The target is UPF0102 protein CMI26_00155 from an Opitutae bacterium.

Target sequence: MALKSWLDQTLLQRFIESIYWRIIGLSNDANRAERGRYGEWLSCRFLKGKGYYVLFANWRNPKDRRDEIDLICKDKEVLVFVEVRARSTSSLVSGYDSLTPRKRRALLRACKSYLNQRKQRPKHFRLDIIEVDLPAGTEGKPEIFHHENIALFPHRFH

Starting minibinder sequence: MSKEELQKLEIKIHKEQVKLYKKMKKAFNILYKIVLREYEILADEYGDKDAEKAVKNLKKIYKIVQQVFKETKVDLKARAKYLKQ

Modelled complex:
């Protein structure tokens, strides 16, 4: 079940959507799920432009599928967890302060699970948040806000 | 599941994605050559203006698809290097 879910359509779906979105863009009637995947796709392209390598997209813990991480990347020697979020209307508060305590706990649990499952634990890692502002309809240009090194991990976990 | 079992699973998934990548690239290149050839004949030998437009559009699409393949290959190579550690 979990392995089949990882294999089914993940690479193919992302490939087809990447072509579609490069040519057509986001559909006017895109639902919430498609808008979310589009924002993640834009985030991947943005991070690659900064020289990051994207190792996993939409990683789910094989032992507990409720643990998920939007992107797992490498910035040189540093492992970077990335949470992709829709930007609120004003975005007056960003980064860690924009996450609810419940969301912060879930993200911390997922990242800890990933790190604890590595045969060799990464020495350097951090959390980044990317906020994506998608314009209503097809007018306007998407905006991306990248917040590096958001405090998530307690000091003793390192 | 042990850390060794998880690593083997991640490598297995990676290898299946590499196989799919290669199959998709081969299939697309074959299809592109066939479709482009047909429209080129219509444009060059029959002067079909819609076919001329189609040839231009197909070449634009080809470039976009090849860029997506190139980026996918970079991702797969980076993950392969990471998983070998």
């Amino acid at each position: 079940m979990a392995l089949k879910s990882w294999l089914d359509q993940t690479l193919l779906q992302r490939f087809i959507e990447s072509i579609y979105w490069r040519i057509i863009g986001l559909s006017n009637d895109a639902n919430r799920a498609e808008r979310g995947r589009y924002g993640e796709w834009l985030s991947c392209r943005f991070l690659k432009g900064k020289g990051y390598y994207v190792l996993f997209a939409n990683w789910r813990n094989p032992k507990d599928r409720r643990d998920e991480i939007d992107l797992i990347c490498k910035d040189k020697e540093v492992l970077v967890f990335v949470e992709v979020r829709a930007r609120s209307t004003s975005s007056l508060v960003s980064g860690y302060d924009s996450l609810t305590p419940r969301k912060r706990r879930a993200l911390l649990r997922a990242c800890k699970s990933y790190l604890n499952q590595r045969k060799q634990r990464p020495k350097h890692f951090r959390l980044d948040i990317i906020e994506v502002d998608l314009p209503a309809g097809t007018e306007g240009k998407p905006e991306i806000f990248h917040h590096e090194n958001i405090a998530l991990f307690p000091h003793r976990f390192h | 599941m042990s850390k060794e079992e998880l690593q083997k699973l991640e490598i297995k998934i990676h290898k299946e994605q590499v196989k799919l990548y290669k199959k998709m690239k081969k299939a697309f290149n074959i299809l592109y050559k066939i479709v482009l050839r047909e429209y080129e004949i219509l444009a060059d030998e029959y002067g079909d203006k819609d076919a001329e437009k189609a040839v231009k559009n197909l070449k634009k699409i080809y470039k976009i698809v090849q860029q997506v393949f190139k980026e996918t290959k970079v991702d797969l190579k980076a993950r392969a290097k990471y998983l070998k550690q």

All structures and binding effects described here were computed, not measured.

The first design, E16F/A78M, was predicted to be neutral. In the binder's first helix, Glu16 had rested against target Leu7, whereas phenylalanine found no steady partner. In the second helix, methionine met the same target residue that Ala78 had, Tyr53. The added hydrophobic bulk reached nothing new, and the starting sequence remained the baseline.

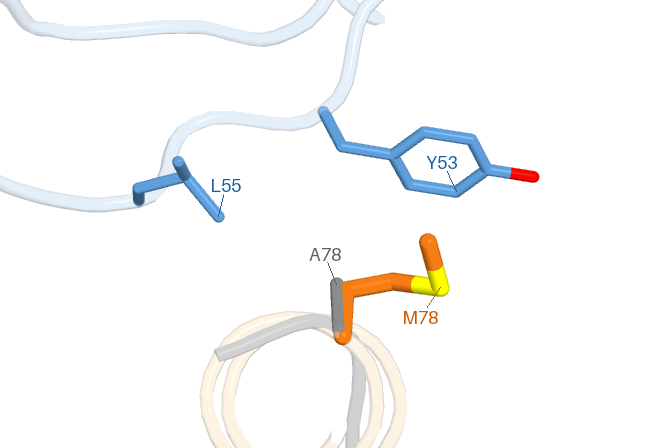
A78M beside target Tyr53 and Leu55, with the old side chain in gray, the new one in orange and target residues in blue. Dashes in these pictures mark polar contacts in a single prediction; a bond that most other predictions lack is treated as absent in the text.

K3L/K12S left predicted binding about the same. Binder Lys3, in the first helix, had lain against Gln117 and Lys119 in the target. Leucine kept only the Gln117 contact, while binder Gln7 took up the one with Lys119, possibly compensating. Serine at position 12 gave up a marginal touch on target Leu3. Neither mutation was kept.

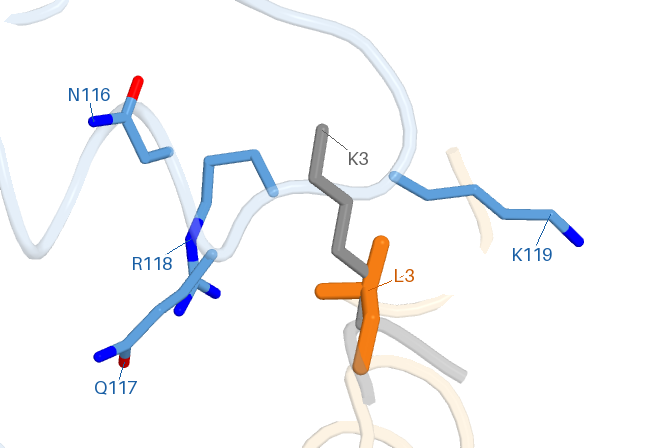
K3L with target Asn116, Gln117, Arg118 and Lys119.

The model rated Q7Y/I13V about as likely to bind as the baseline. Tyrosine settled against target Lys119, which Gln7 had only grazed, while binder Lys3 traded that lysine for a hydrogen bond to the backbone of target Asn116. The shorter valine lost the contacts of Ile13 with the target's Leu3, Trp6 and Leu7. Gains and losses may have cancelled, or all may have mattered little. The baseline stood.

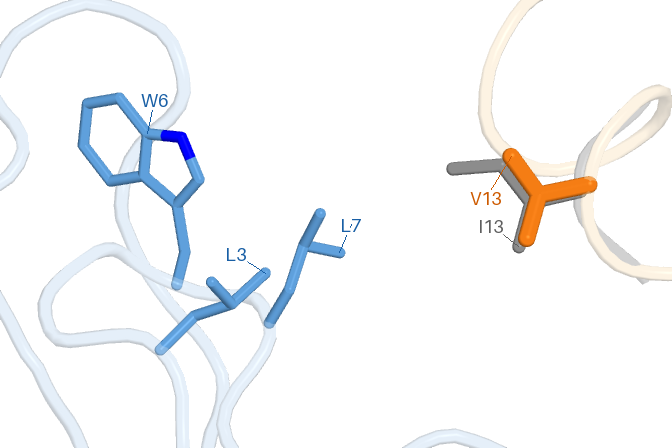
I13V with target Leu3, Trp6 and Leu7.

V68E was predicted to be beneficial. In the binder's second helix, Val68 had sat against Phe15, Ser18, Ile19 and Arg22 of a target helix. Glutamate retained all of these contacts and added a hydrogen bond to Ser18 and a salt bridge with Arg22. It probably suited this mixed surface because its methylene groups could cover the nonpolar part while its carboxylate reached the polar part. This design became the baseline.

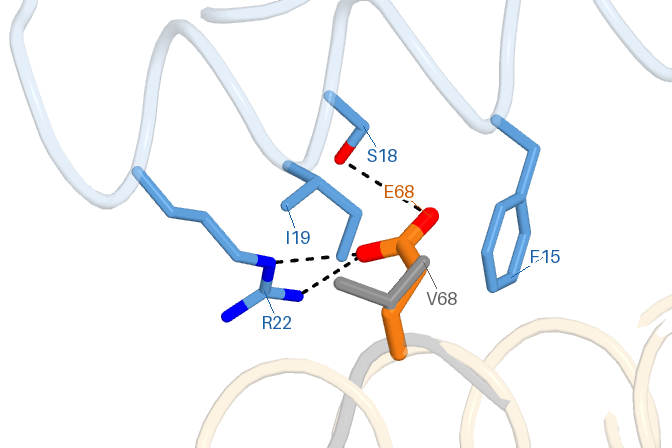
V68E with target Phe15, Ser18, Ile19 and Arg22.

Q7W was predicted to be tolerated, without benefit, and was not retained. Like tyrosine before it, tryptophan made fuller contact with target Lys119, and again binder Lys3 lost its own contact there. An aromatic ring can lie along a lysine side chain, but here it seemed only to replace one partner with another.

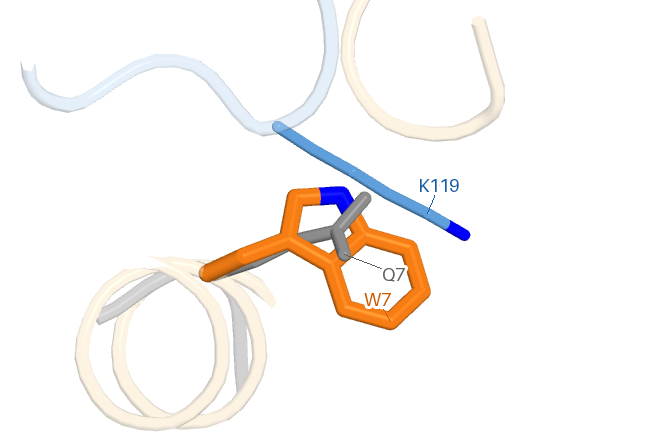
Q7W with target Lys119.

For M1W, the computed effect was neutral. The binder's N-terminal residue kept its backbone hydrogen bond to Lys63, in a target loop, and the indole added a contact with that lysine. Extra contact at a presumably mobile chain end may have been worth little, and Met1 stayed.

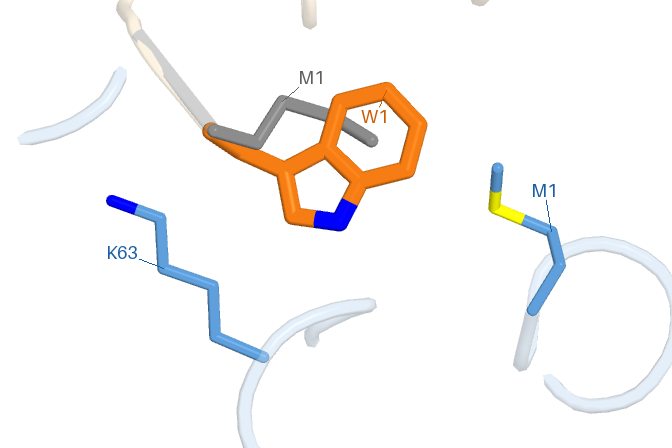
M1W with the target's Met1 and Lys63.

E10L/Q17V was predicted to weaken binding and was discarded. In the binder's first helix, leucine could not replace the salt bridge between Glu10 and target Arg118. Gln17 had leaned on target Leu11, whereas valine only brushed Leu7 and Leu11. Nearby contacts shifted too, including a new hydrogen bond from binder Lys3 to the target's Asn116 backbone. The lost ion pair was a plausible cause, although this design could not separate the two mutations.

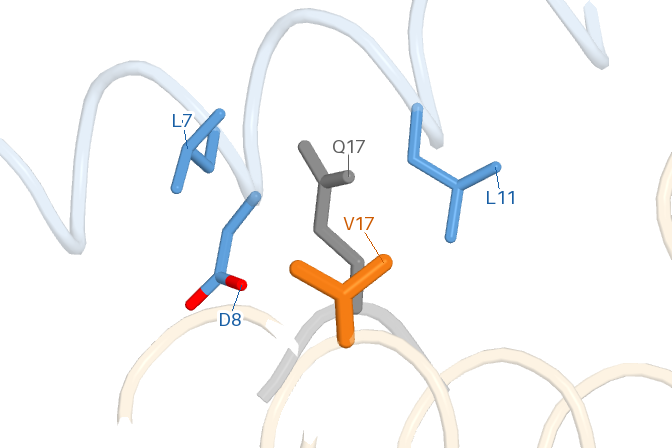
Q17V with target Leu7, Asp8 and Leu11.

By the model, R79W was less likely to bind, so arginine stayed. Near the end of the second helix, Arg79 had donated a hydrogen bond to the backbone of target Leu55 while lying against Phe56. Tryptophan kept only the Phe56 contact. Binder Val74 and Tyr82 also lost their contacts with target Tyr53 and Phe56, respectively, suggesting that the rigid ring fitted this strand surface less well than a long, flexible donor.

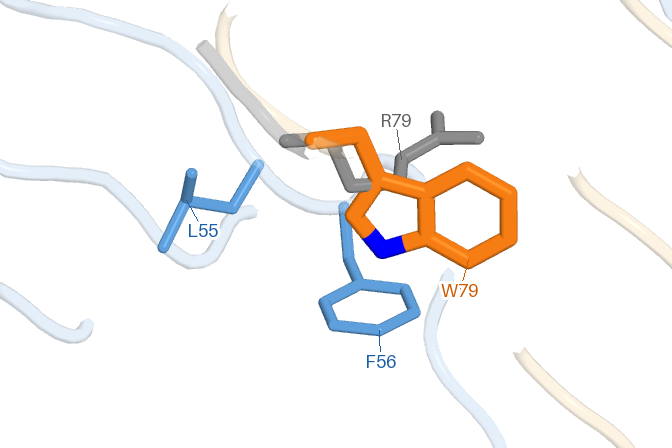
R79W with target Leu55 and Phe56.

I13T made no appreciable difference to predicted binding and was not adopted. Threonine preserved the contact with target Leu7, by then the only steady one made by Ile13, and binder Gln17 gained a hydrogen bond to the Leu7 backbone. Together with the earlier valine, this suggested that position 13 could accept a smaller branched side chain.

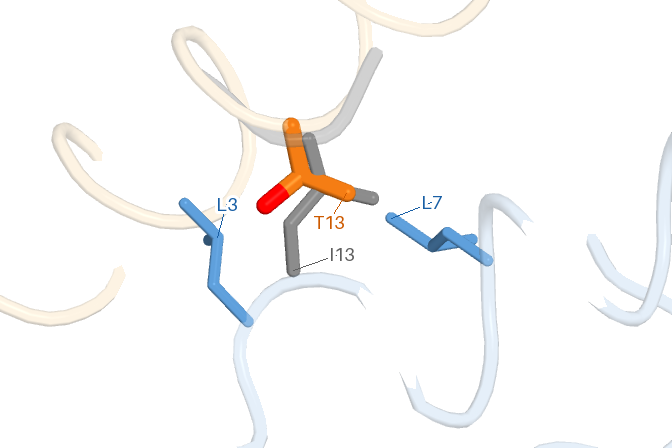
I13T with target Leu3 and Leu7.

E16D/K63P was computed to be favorable, and both mutations joined V68E in the baseline. Neither binder position had a steady target contact before or after, and binder Gln17 lost its contact with target Leu11, so the contacts did not explain the gain. Proline tends to bend or break a helix and might have adjusted the second one, but neither mutation was tested alone.

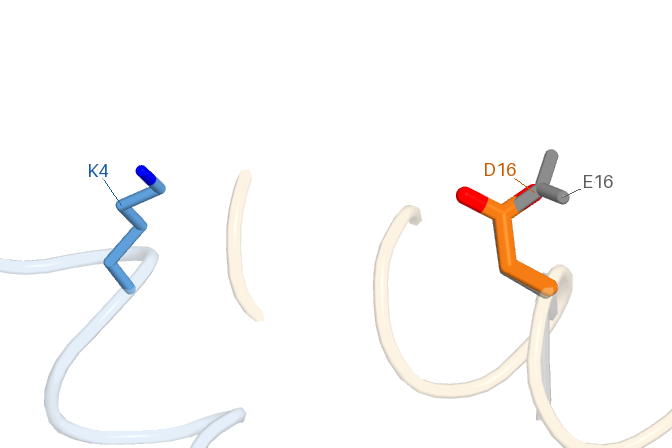
E16D with target Lys4.

M24Y was predicted to be deleterious and was dropped. Met24, in the first helix, had nestled against target Leu12 and Phe15. Tyrosine touched Leu11 and Leu12 instead, losing Phe15. A flexible methionine probably conformed to this hydrophobic patch better than a flat ring with a polar tip.

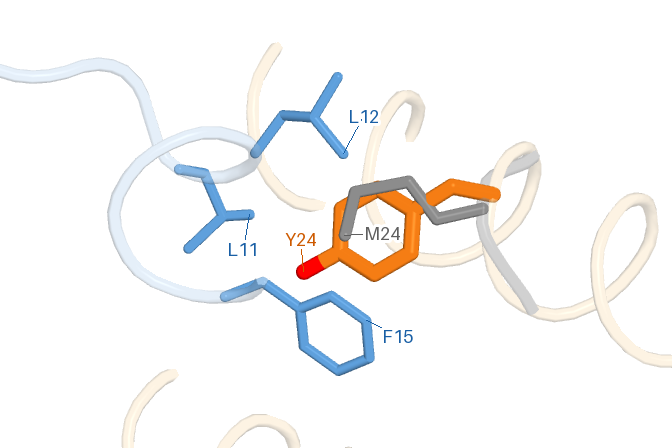
M24Y with target Leu11, Leu12 and Phe15.

The predicted effect of I61L was neutral, leaving the baseline unchanged. Ile61 in the second helix had been in firm contact with target Ile23, while leucine lightly touched both Ile19 and Ile23. Either aliphatic shape appeared adequate here.

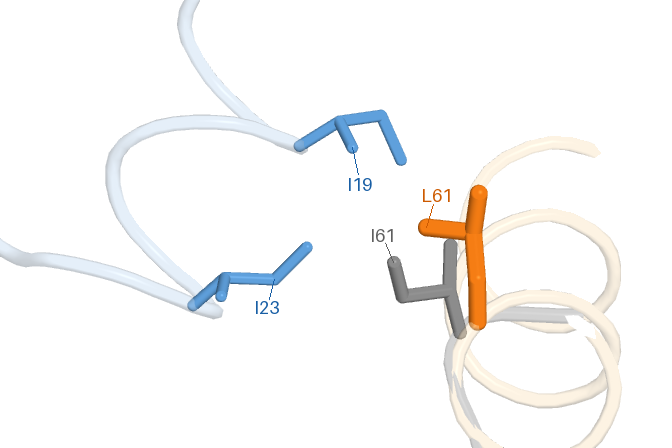
I61L with target Ile19 and Ile23.

E10R was predicted to be severely damaging and was rejected. The charge reversal replaced the salt bridge to target Arg118 with two positive groups close together, and binder Ile13 lost its contact with target Leu7. Repulsion probably compounded the loss of attraction, consistent with the milder setback of the design that carried uncharged leucine here.

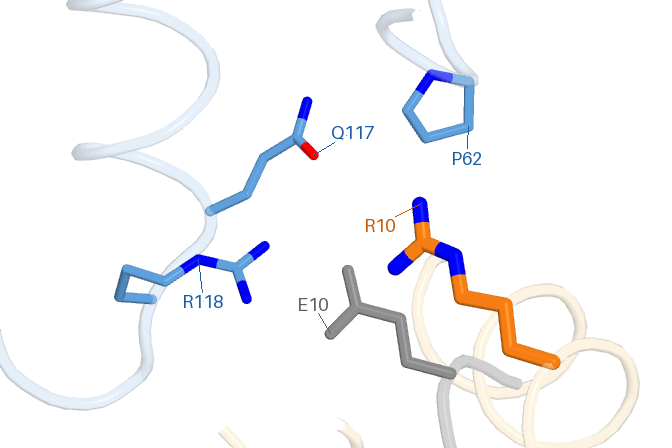
E10R with target Pro62, Gln117 and Arg118.

L6R was computed to be unfavorable, and leucine remained. Leu6, early in the first helix, had contacted both Pro62 and Gln117 of the target. Arginine stayed against Gln117 and hydrogen-bonded to it, but lost Pro62, and binder Met1 lost its backbone hydrogen bond to target Lys63. The new polar bond apparently could not repay the lost hold on that loop.

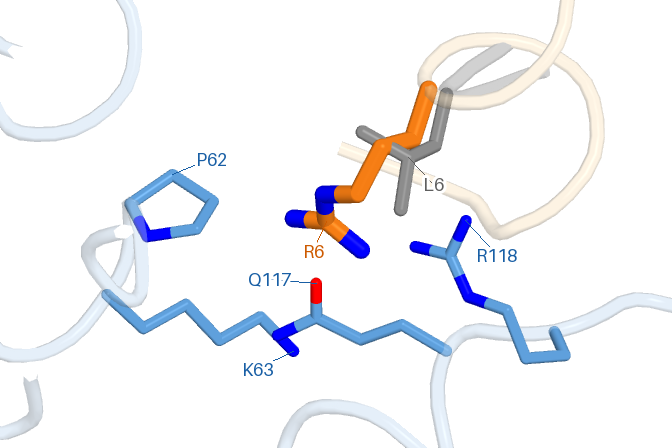
L6R with target Pro62, Lys63, Gln117 and Arg118.

L6I was predicted to be tolerated but no better, and was not carried forward. Isoleucine preserved the contacts with both target Pro62 and Gln117. The contrast with arginine suggested that nonpolar character mattered more here than exact branching.

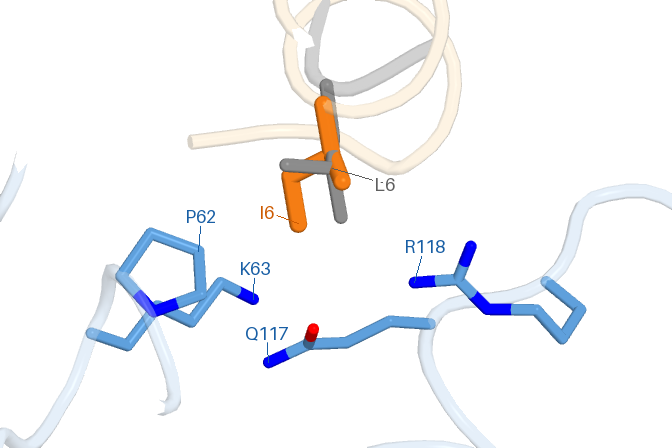
L6I with target Pro62, Lys63, Gln117 and Arg118.

The best design overall was E16D/K63P/V68E, which had a confidently modelled interface and was predicted to bind better than the starting minibinder.

Its sequence: MSKEELQKLEIKIHKDQVKLYKKMKKAFNILYKIVLREYEILADEYGDKDAEKAVKNLKKIYPIVQQEFKETKVDLKARAKYLKQ

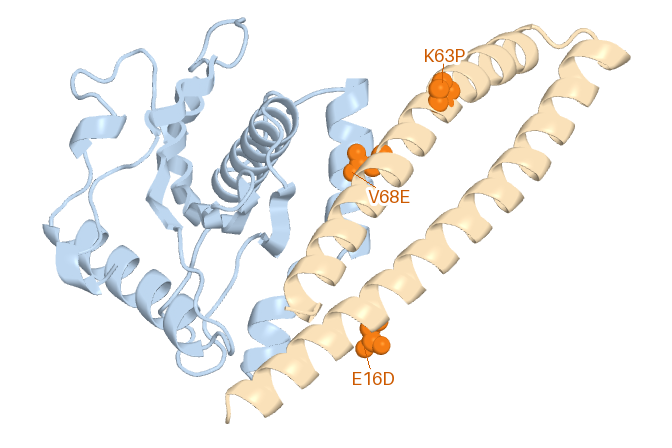
The final complex, with the target in pale blue, the binder in pale orange and the side chains changed by E16D/K63P/V68E as orange spheres.

Against this target, the predictions favored acidic side chains facing basic ones around a hydrophobic patch. Binder Glu10 paired with target Arg118, and Glu68 engaged Ser18 and Arg22 while keeping its nonpolar contacts. Binder Glu71 and Asp75 formed further salt bridges with target Arg22 and Lys48, though neither was varied.

On the hydrophobic patch, the model preferred flexible methionine to tyrosine at binder position 24, against target Leu12 and Phe15, and accepted isoleucine or leucine at position 61. The untested binder residues Leu20, Ile64, Val65 and Phe69 also covered this surface. Position 6 was best served by an aliphatic side chain against target Pro62. Position 79 favored arginine, which could reach the target's Leu55 backbone, next to the contacts of binder Tyr82 with target Phe56 and Tyr114. Binder Asp16 and Pro63 were favored as a pair, for unclear reasons.

The predictions argued most strongly against a positive charge at binder position 10, and also against arginine at 6 and bulky rings at 24 or 79. Aromatic side chains at positions 1 and 7 added contact without any predicted gain.